User: The target is the purine-binding chemotaxis protein CheW from an unclassified Bacillus.

Target sequence: MNSLKYIVFRIGNQDFGVPVSFVISIEKVIDLSDFPQMPKYVKGLTTIRDAVVPVLDMSQILFNRTLETNEDGIIILIDINGSQVGMMVNEAKEILDVPESEVKEIDGLFSQNASYLIGVVRANDTLINLLNPIEMLQNIDGIDEIIEQSRQTVN

Starting nanobody, numbered sequentially along the chain: QVQLQESGGGLVQPGGSLRLSCAASGRTDDDYSMGWFRQAPGKGREFVASIVWEFGITDYTDSVKGRFTISRDNAKNTMYLQMNNLKPEDTATYYCARRDRPYVIVYESDADHWGQGTQVTVSS

A model of the two together, with the target as the first chain:
């Protein structure tokens, strides 16, 4: 039986998961640099151990609305093909082992509009939306420029 | 400087329990991960359990899941490993480790600080 570990996190009232294999660390939100002309999905830039990392508003990306945060907002730092990107979310909840057989795939028109959605799993009376972060970032206009600008800012 | 001191090891019979402690001293950041590793004679050091300190998010190797529980007491700056239903294959030197970043996965090669180890022997 194949299973994968996911870091489970909350955005608003919904739970999401990404495979732990993409995840570097969980960081507190500190010292975000806000620059003019950044897309709405970018919260800012921060420096995490010798790298300038763009921090993305996950509510803006998934729901087209600004993440409502307070002192409890956190960054899930991920590595996408050697590039570090921060996902700003409301809460990091747990690491969950998910058997592949328990993942419910979503077909039809919805799957065409959310290719980054691996599927849904039910755990403890909640639904967890499993995301592929590579597919998610590929669907964001301007993301490559943001990543490149972050690398240039380090230099 | 962060210093780590393990305690709580000993000799127990199969099916018994032990609670390991790892006390940390020195000034520390709030953003770190800690974990337990173990090394049986003639084998490499292997991951047992980890915790992302600030958020309390834990992970376990498959062979201890359901039997071992990692926890922390933030006020005492101490990590614990409650080990239940111990088996002879759990016999090892157990090491406390710390990574100065809140990494979700704590690899042995990435640990920044190590304790001296405490012996756990499960024998009839």
């Amino acid at each position: 039986m194949n299973s994968l570990k996911y870091i489970v996190f909350r955005i608003g009232n919904q739970d999401f998961g990404v495979p732990v294999s993409f995840v570097i660390s969980i960081e507190k939100v500190i010292d975000l640099s806000d620059f003019p002309q950044m897309p709405k999905y970018v919260k800012g830039l921060t420096t995490i151990r010798d790298a300038v990392v763009p921090v993305l508003d996950m509510s803006q990306i998934l729901f087209n609305r600004t993440l409502e945060t307070n002192e409890d907002g956190i960054i899930i730092l991920i590595d996408i093909n050697g590039s570090q990107v921060g996902m700003m979310v409301n809460e990091a909840k747990e690491i969950l082992d998910v058997p592949e057989s328990e993942v419910k795939e979503i077909d039809g028109l919805f799957s065409q509009n959310a290719s980054y959605l691996i599927g849904v799993v039910r755990a403890n009376d909640t639904l967890i939306n499993l995301l592929n972060p590579i597919e998610m970032l590929q669907n964001i206009d301007g993301i490559d420029e943001i990543i490149e600008q972050s690398r240039q800012t380090v230099n | 400087q962060v210093q780590l001191q393990e305690s709580g090891g000993g000799l127990v019979q199969p099916g018994g329990s032990l609670r390991l402690s790892c006390a940390a001293s020195g000034r520390t950041d709030d953003d770190y991960s800690m974990g337990w590793f173990r090394q049986a004679p003639g084998k490499g050091r292997e991951f047992v359990a980890s915790i992302v300190w600030e958020f309390g998010i834990t992970d376990y190797t498959d062979s201890v899941k359901g039997r071992f529980t990692i926890s922390r007491d933030n006020a005492k700056n101490t990590m614990y490993l409650q080990m239940n239903n111990l088996k002879p294959e759990d016999t090892a030197t157990y090491y406390c480790a710390r990574r100065d970043r809140p990494y979700v996965i704590v690899y042995e090669s990435d640990a920044d600080h190590w304790g001296q180890g405490t012996q756990v022997t499960v024998s009839s």

Reply: Every structure and binding effect here is predicted, and none of these binders has been made or tested.

User: Does Arg101→Phe, in the binder's CDR3, improve predicted affinity?

Reply: No, predicted affinity drops sharply. Arg101 rests against the target's Arg49 despite their shared positive charge. Phenylalanine keeps that contact and adds the target's Ile24 and Ser25, but the pose shifts. The binder's Val104 loses its backbone hydrogen bond to Ile24 and its packing against Val23 and Ser25, which probably outweighs the gain.

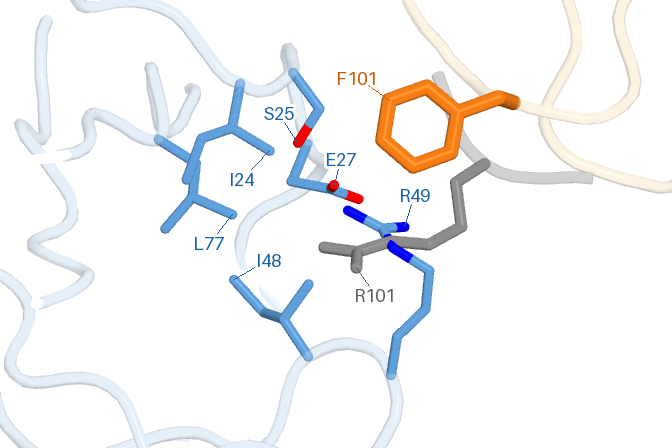
Arg101→Phe near the target's Ile24, Ser25 and Arg49, with the old side chain gray, the new one orange and target residues blue. Only one of the repeated predictions is pictured each time, with dashes for its possible hydrogen bonds; the text follows the consensus of the predictions, so the two can differ.

User: With Pro102→Ile, would the binder hold on more firmly?

Reply: No, far less firmly in the prediction. This CDR3 proline makes a backbone hydrogen bond with the target's Ile26. Isoleucine yields no reliable pose, perhaps because the loop needs proline's rigid ring to present that backbone.

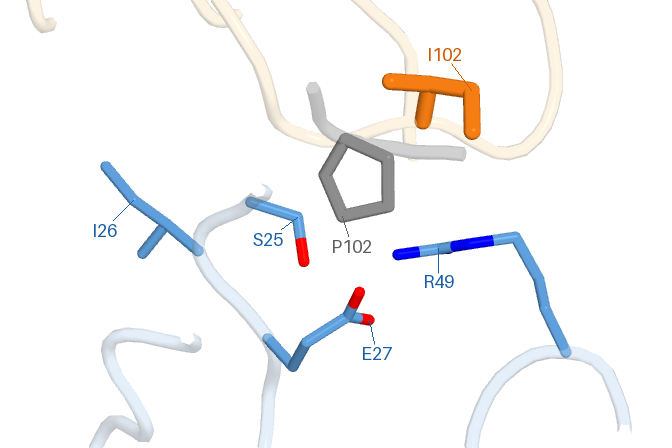
Pro102→Ile beside the target's Ser25, Ile26 and Glu27.

User: Is Val104→Met enhancing, neutral or detrimental?

Reply: Strongly detrimental to predicted affinity. Val104, in CDR3, nestles against the target's Val23, Ser25, Ile26 and Ile95 while its backbone hydrogen-bonds to Ile24. With methionine the binder cannot be placed confidently, suggesting little room for a longer side chain.

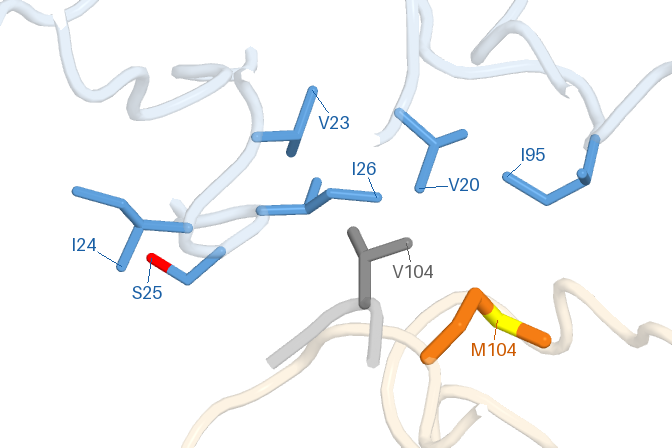
Val104→Met among the target's Val23, Ile24, Ile26 and Ile95.

User: Is Pro102→Asn better, worse or the same as the current lead?

Reply: Worse, as modelled. Asparagine hydrogen-bonds to the backbone of the target's Ile26, but the backbone-to-backbone link is gone. A flexible polar side chain seems a poor replacement for proline's fixed geometry.

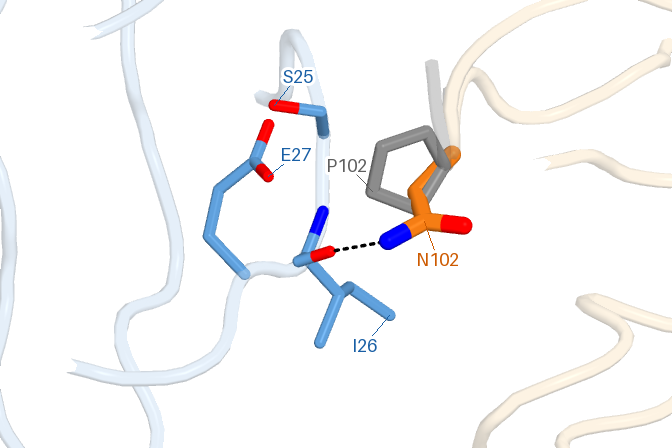
Pro102→Asn next to the target's Ile26.

User: Does Pro102→Phe make a stronger or weaker binder?

Reply: A much weaker one, by prediction. No dependable pose emerges to compare with proline's bond to the target's Ile26. Aliphatic, polar and aromatic replacements all fall short, which points to loop shape as what matters here.

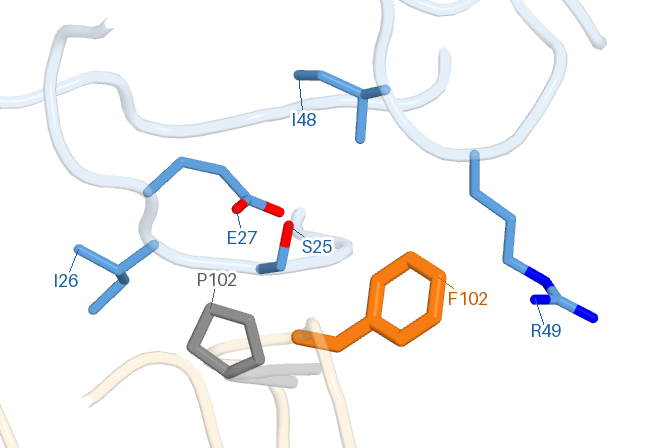
Pro102→Phe, laid onto the earlier design's pose, near the target's Ser25, Ile26 and Glu27.

User: Does Val104→Phe improve affinity?

Reply: No, computed affinity falls steeply. Valine's snug fit along the target's Val23 to Ile26 gives way to an uncertain pose. As with methionine, bulk is the likely problem. The starting design remains the current lead.

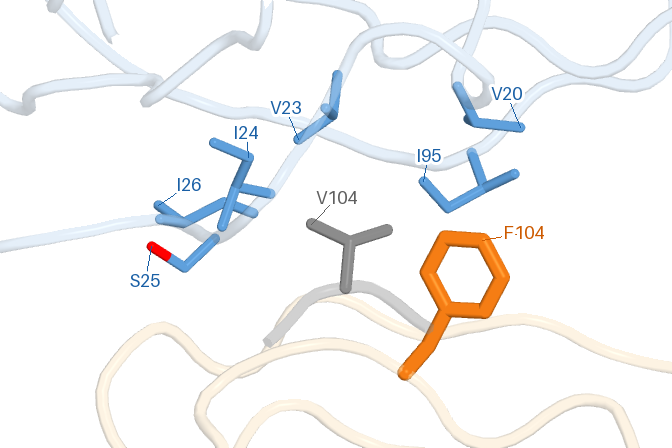
Val104→Phe among the target's Val23, Ile24, Ile26 and Ile95.

User: Would Ile105→Arg give a firmer hold?

Reply: Yes, the predicted hold is firmer. This CDR3 isoleucine touches only the target's Val20. Arginine keeps that contact, reaches Ser21 and hydrogen-bonds to the backbone of Val23. Its long stem can pack while its tip donates to backbone carbonyls, a plausible source of the gain. This design becomes the current lead.

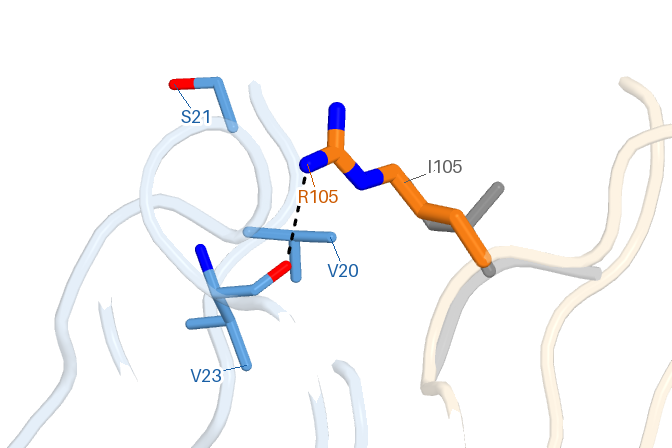
Ile105→Arg beside the target's Val20, Ser21 and Val23.

User: How would you classify Tyr103→Leu?

Reply: As heavily detrimental to modelled binding. Tyr103, in CDR3, lies against the target's Ile24, whereas leucine only grazes Ile24 and Ser25. Hydrophobicity apparently cannot stand in for the broad ring.

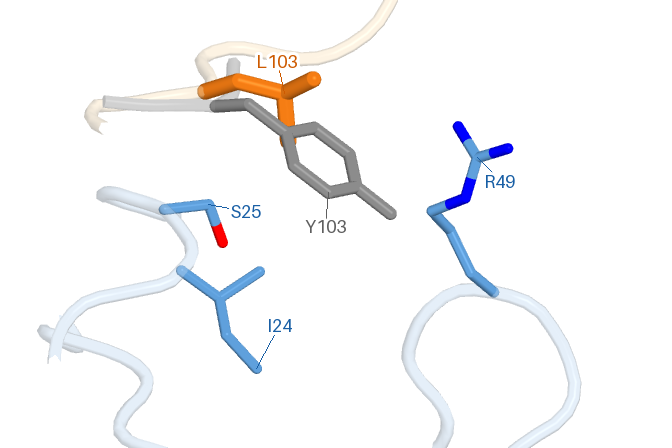
Tyr103→Leu near the target's Ile24, Ser25 and Arg49.

User: With Arg105 in place, is Arg101→Phe better, worse or the same?

Reply: Far better, in the prediction. The like-charge pairing with the target's Arg49 disappears, and the ring packs against Ser25, Glu27, Ile48 and Arg49. The binder's Arg105 gains a hydrogen bond to the target's Val20 backbone, though the binder's Ile57 loses touch with the target's Ile7. Arg105 is the only difference from the earlier attempt and may steady the loop enough for the substitution to pay off. The current lead now carries both.

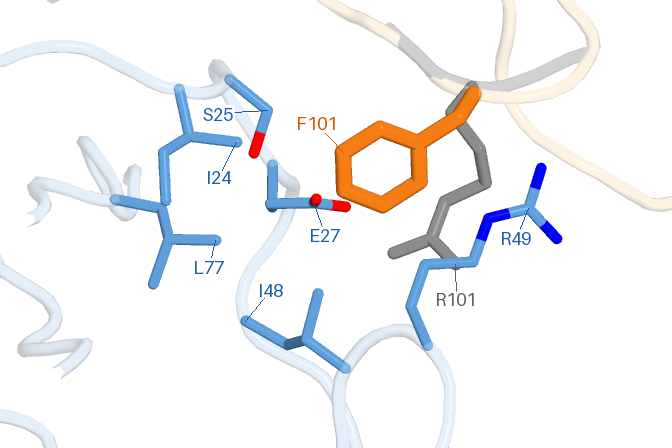
Arg101→Phe beside the target's Ser25, Glu27, Ile48 and Arg49.

User: Is the Asp31→Leu design stronger or weaker?

Reply: It is predicted to be far weaker. Asp31, in CDR1, forms a salt bridge with the target's Lys28, although it also sits near the negative Glu27. Leucine meets the target's Val23 instead, in a different pose, so the charge may help orient the binder.

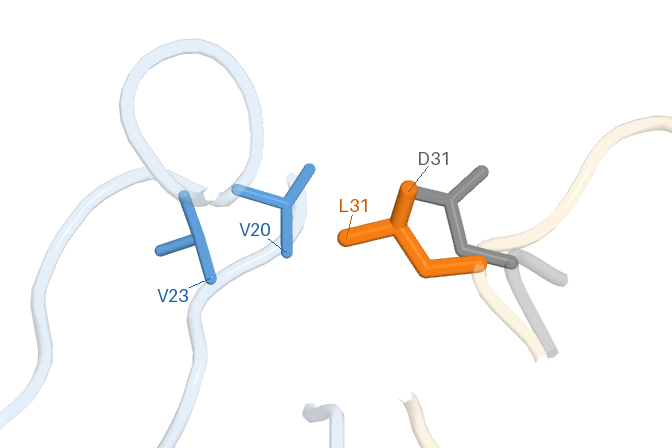
Asp31→Leu, with the old binder laid onto the new pose, near the target's Val20 and Val23.

User: Does Phe101→Gly improve affinity?

Reply: No, predicted affinity is about steady. The ring's contacts vanish, as does Arg105's bond to the target's Val20, but the binder's Pro102 now packs against the target's Ile26, and Tyr103 against Arg49. Shedding arginine may therefore have mattered more than adding a ring. The current lead keeps Phe101.

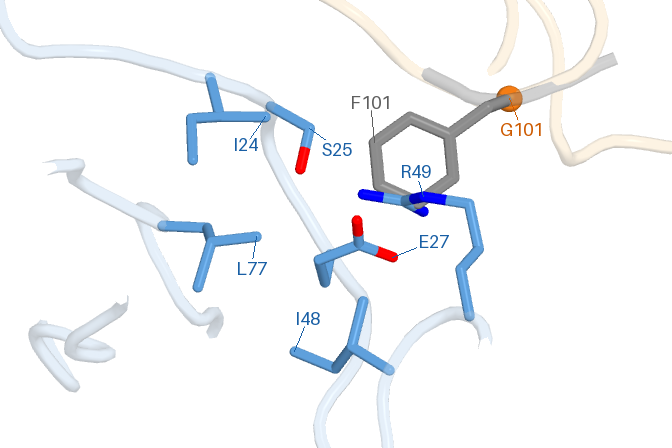
Phe101→Gly near the target's Ser25, Glu27, Ile48 and Arg49.

User: Would the binder grip more firmly with Tyr103→Ser?

Reply: No, less firmly, as computed. Tyrosine covers the target's Ile24, which serine hardly reaches. The binder's Phe101 also loses the target's Glu27, and Arg105 loses its bonds to the Val20 and Val23 backbone. The tyrosine ring may help brace the loop.

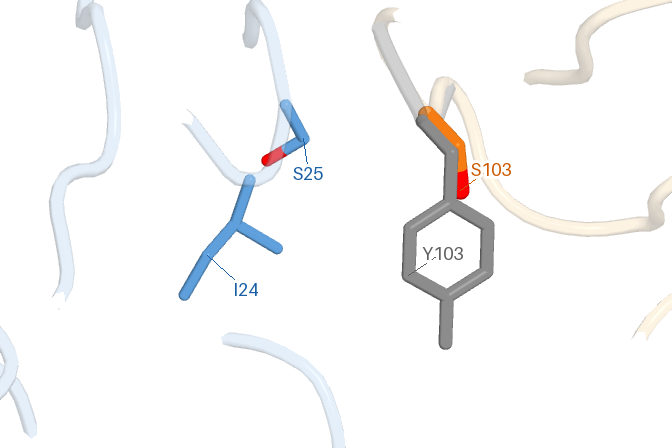
Tyr103→Ser beside the target's Ile24 and Ser25.

User: Is Arg99→Phe enhancing, neutral or detrimental?

Reply: Enhancing, in the prediction. Neither side chain at this CDR3 position makes lasting contact with the target. The binder's Arg105 gains a hydrogen bond to the target's Ser21 backbone, while Tyr103 stops packing against Ile24. The contacts don't clearly explain the gain, which may come through loop shape. This becomes the current lead.

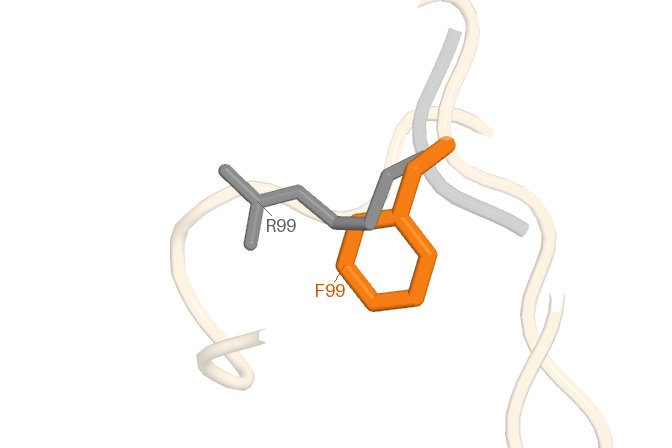
Arg99→Phe, with no target residue close enough to be drawn.

User: Is Asp59→Gly better, worse or the same?

Reply: About the same for modelled binding. Asp59, in CDR2, packs against the target's Lys5 and Ile95 and forms a salt bridge with Lys5. Glycine only brushes Ile95, but the binder's Asp62 takes over the salt bridge, probably compensating. Asp59 stays.

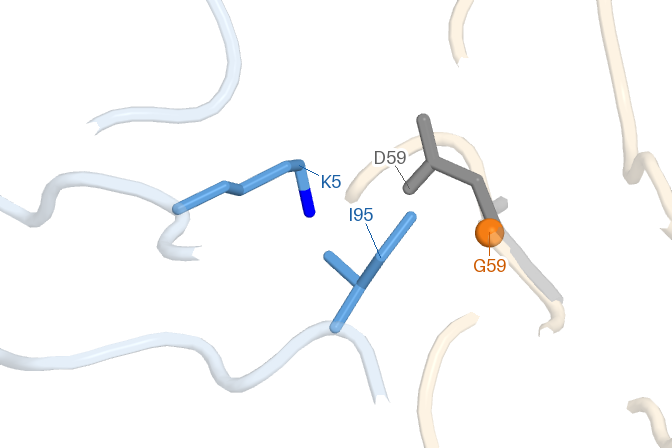
Asp59→Gly near the target's Lys5 and Ile95.

User: With Phe99 present, does Phe101→Gly make a stronger or weaker binder?

Reply: Neither, it is predicted to be about on par. Phenylalanine spans the target's Ile24, Ser25, Glu27, Ile48 and Arg49, while glycine merely skims Arg49. Other binder residues seem to compensate: Asp31 pairs with the target's Lys28, Pro102 packs against Ile26, and Tyr103 against Ile24. Phe101 stays.

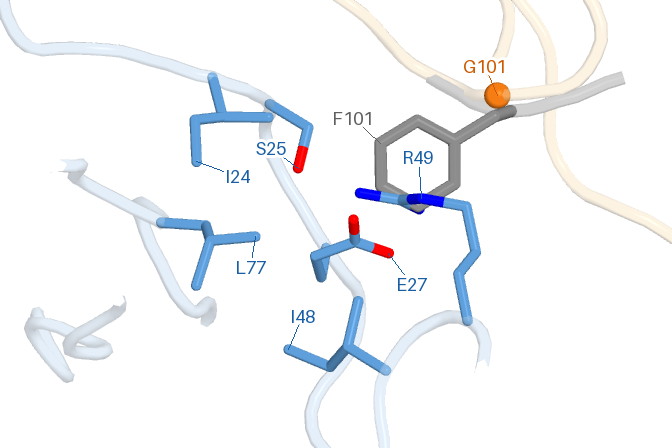
Phe101→Gly near the target's Ile24, Glu27, Ile48 and Arg49.

User: Which design is best overall?

Reply: The one combining Ile105→Arg, Arg101→Phe and Arg99→Phe. Its interface is confidently modelled, and it is predicted to bind far better than the starting design.

Final sequence: QVQLQESGGGLVQPGGSLRLSCAASGRTDDDYSMGWFRQAPGKGREFVASIVWEFGITDYTDSVKGRFTISRDNAKNTMYLQMNNLKPEDTATYYCARFDFPYVRVYESDADHWGQGTQVTVSS

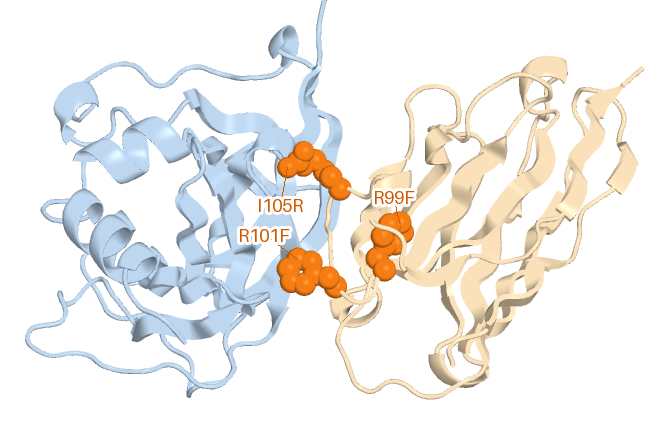
The final complex, with the target pale blue, the binder pale orange and side chains that differ from the start as orange spheres.

User: What does this target want from a binder?

Reply: The predictions favor a CDR3 that hydrogen-bonds along the target's backbone from Val20 to Ile26. That means rigid proline at binder position 102, compact valine at 104 and arginine at 105. Tyrosine is preferred at 103, where it ends up hydrogen-bonding to the target's Arg49. With Arg105 present, uncharged phenylalanine or glycine suits 101, and phenylalanine helps at 99, apparently indirectly.

Outside CDR3, the predictions favor keeping Asp31 and an acidic partner for the target's Lys5. The binder's Phe55 and Ile57 supply hydrophobic packing, while Glu54 and Lys65 pair with the target's Lys28 and Asp97, though none of these was varied.

They disfavor replacing Pro102, enlarging Val104, shrinking Tyr103 and, once Arg105 is in place, leaving arginine at 101 facing the target's Arg49.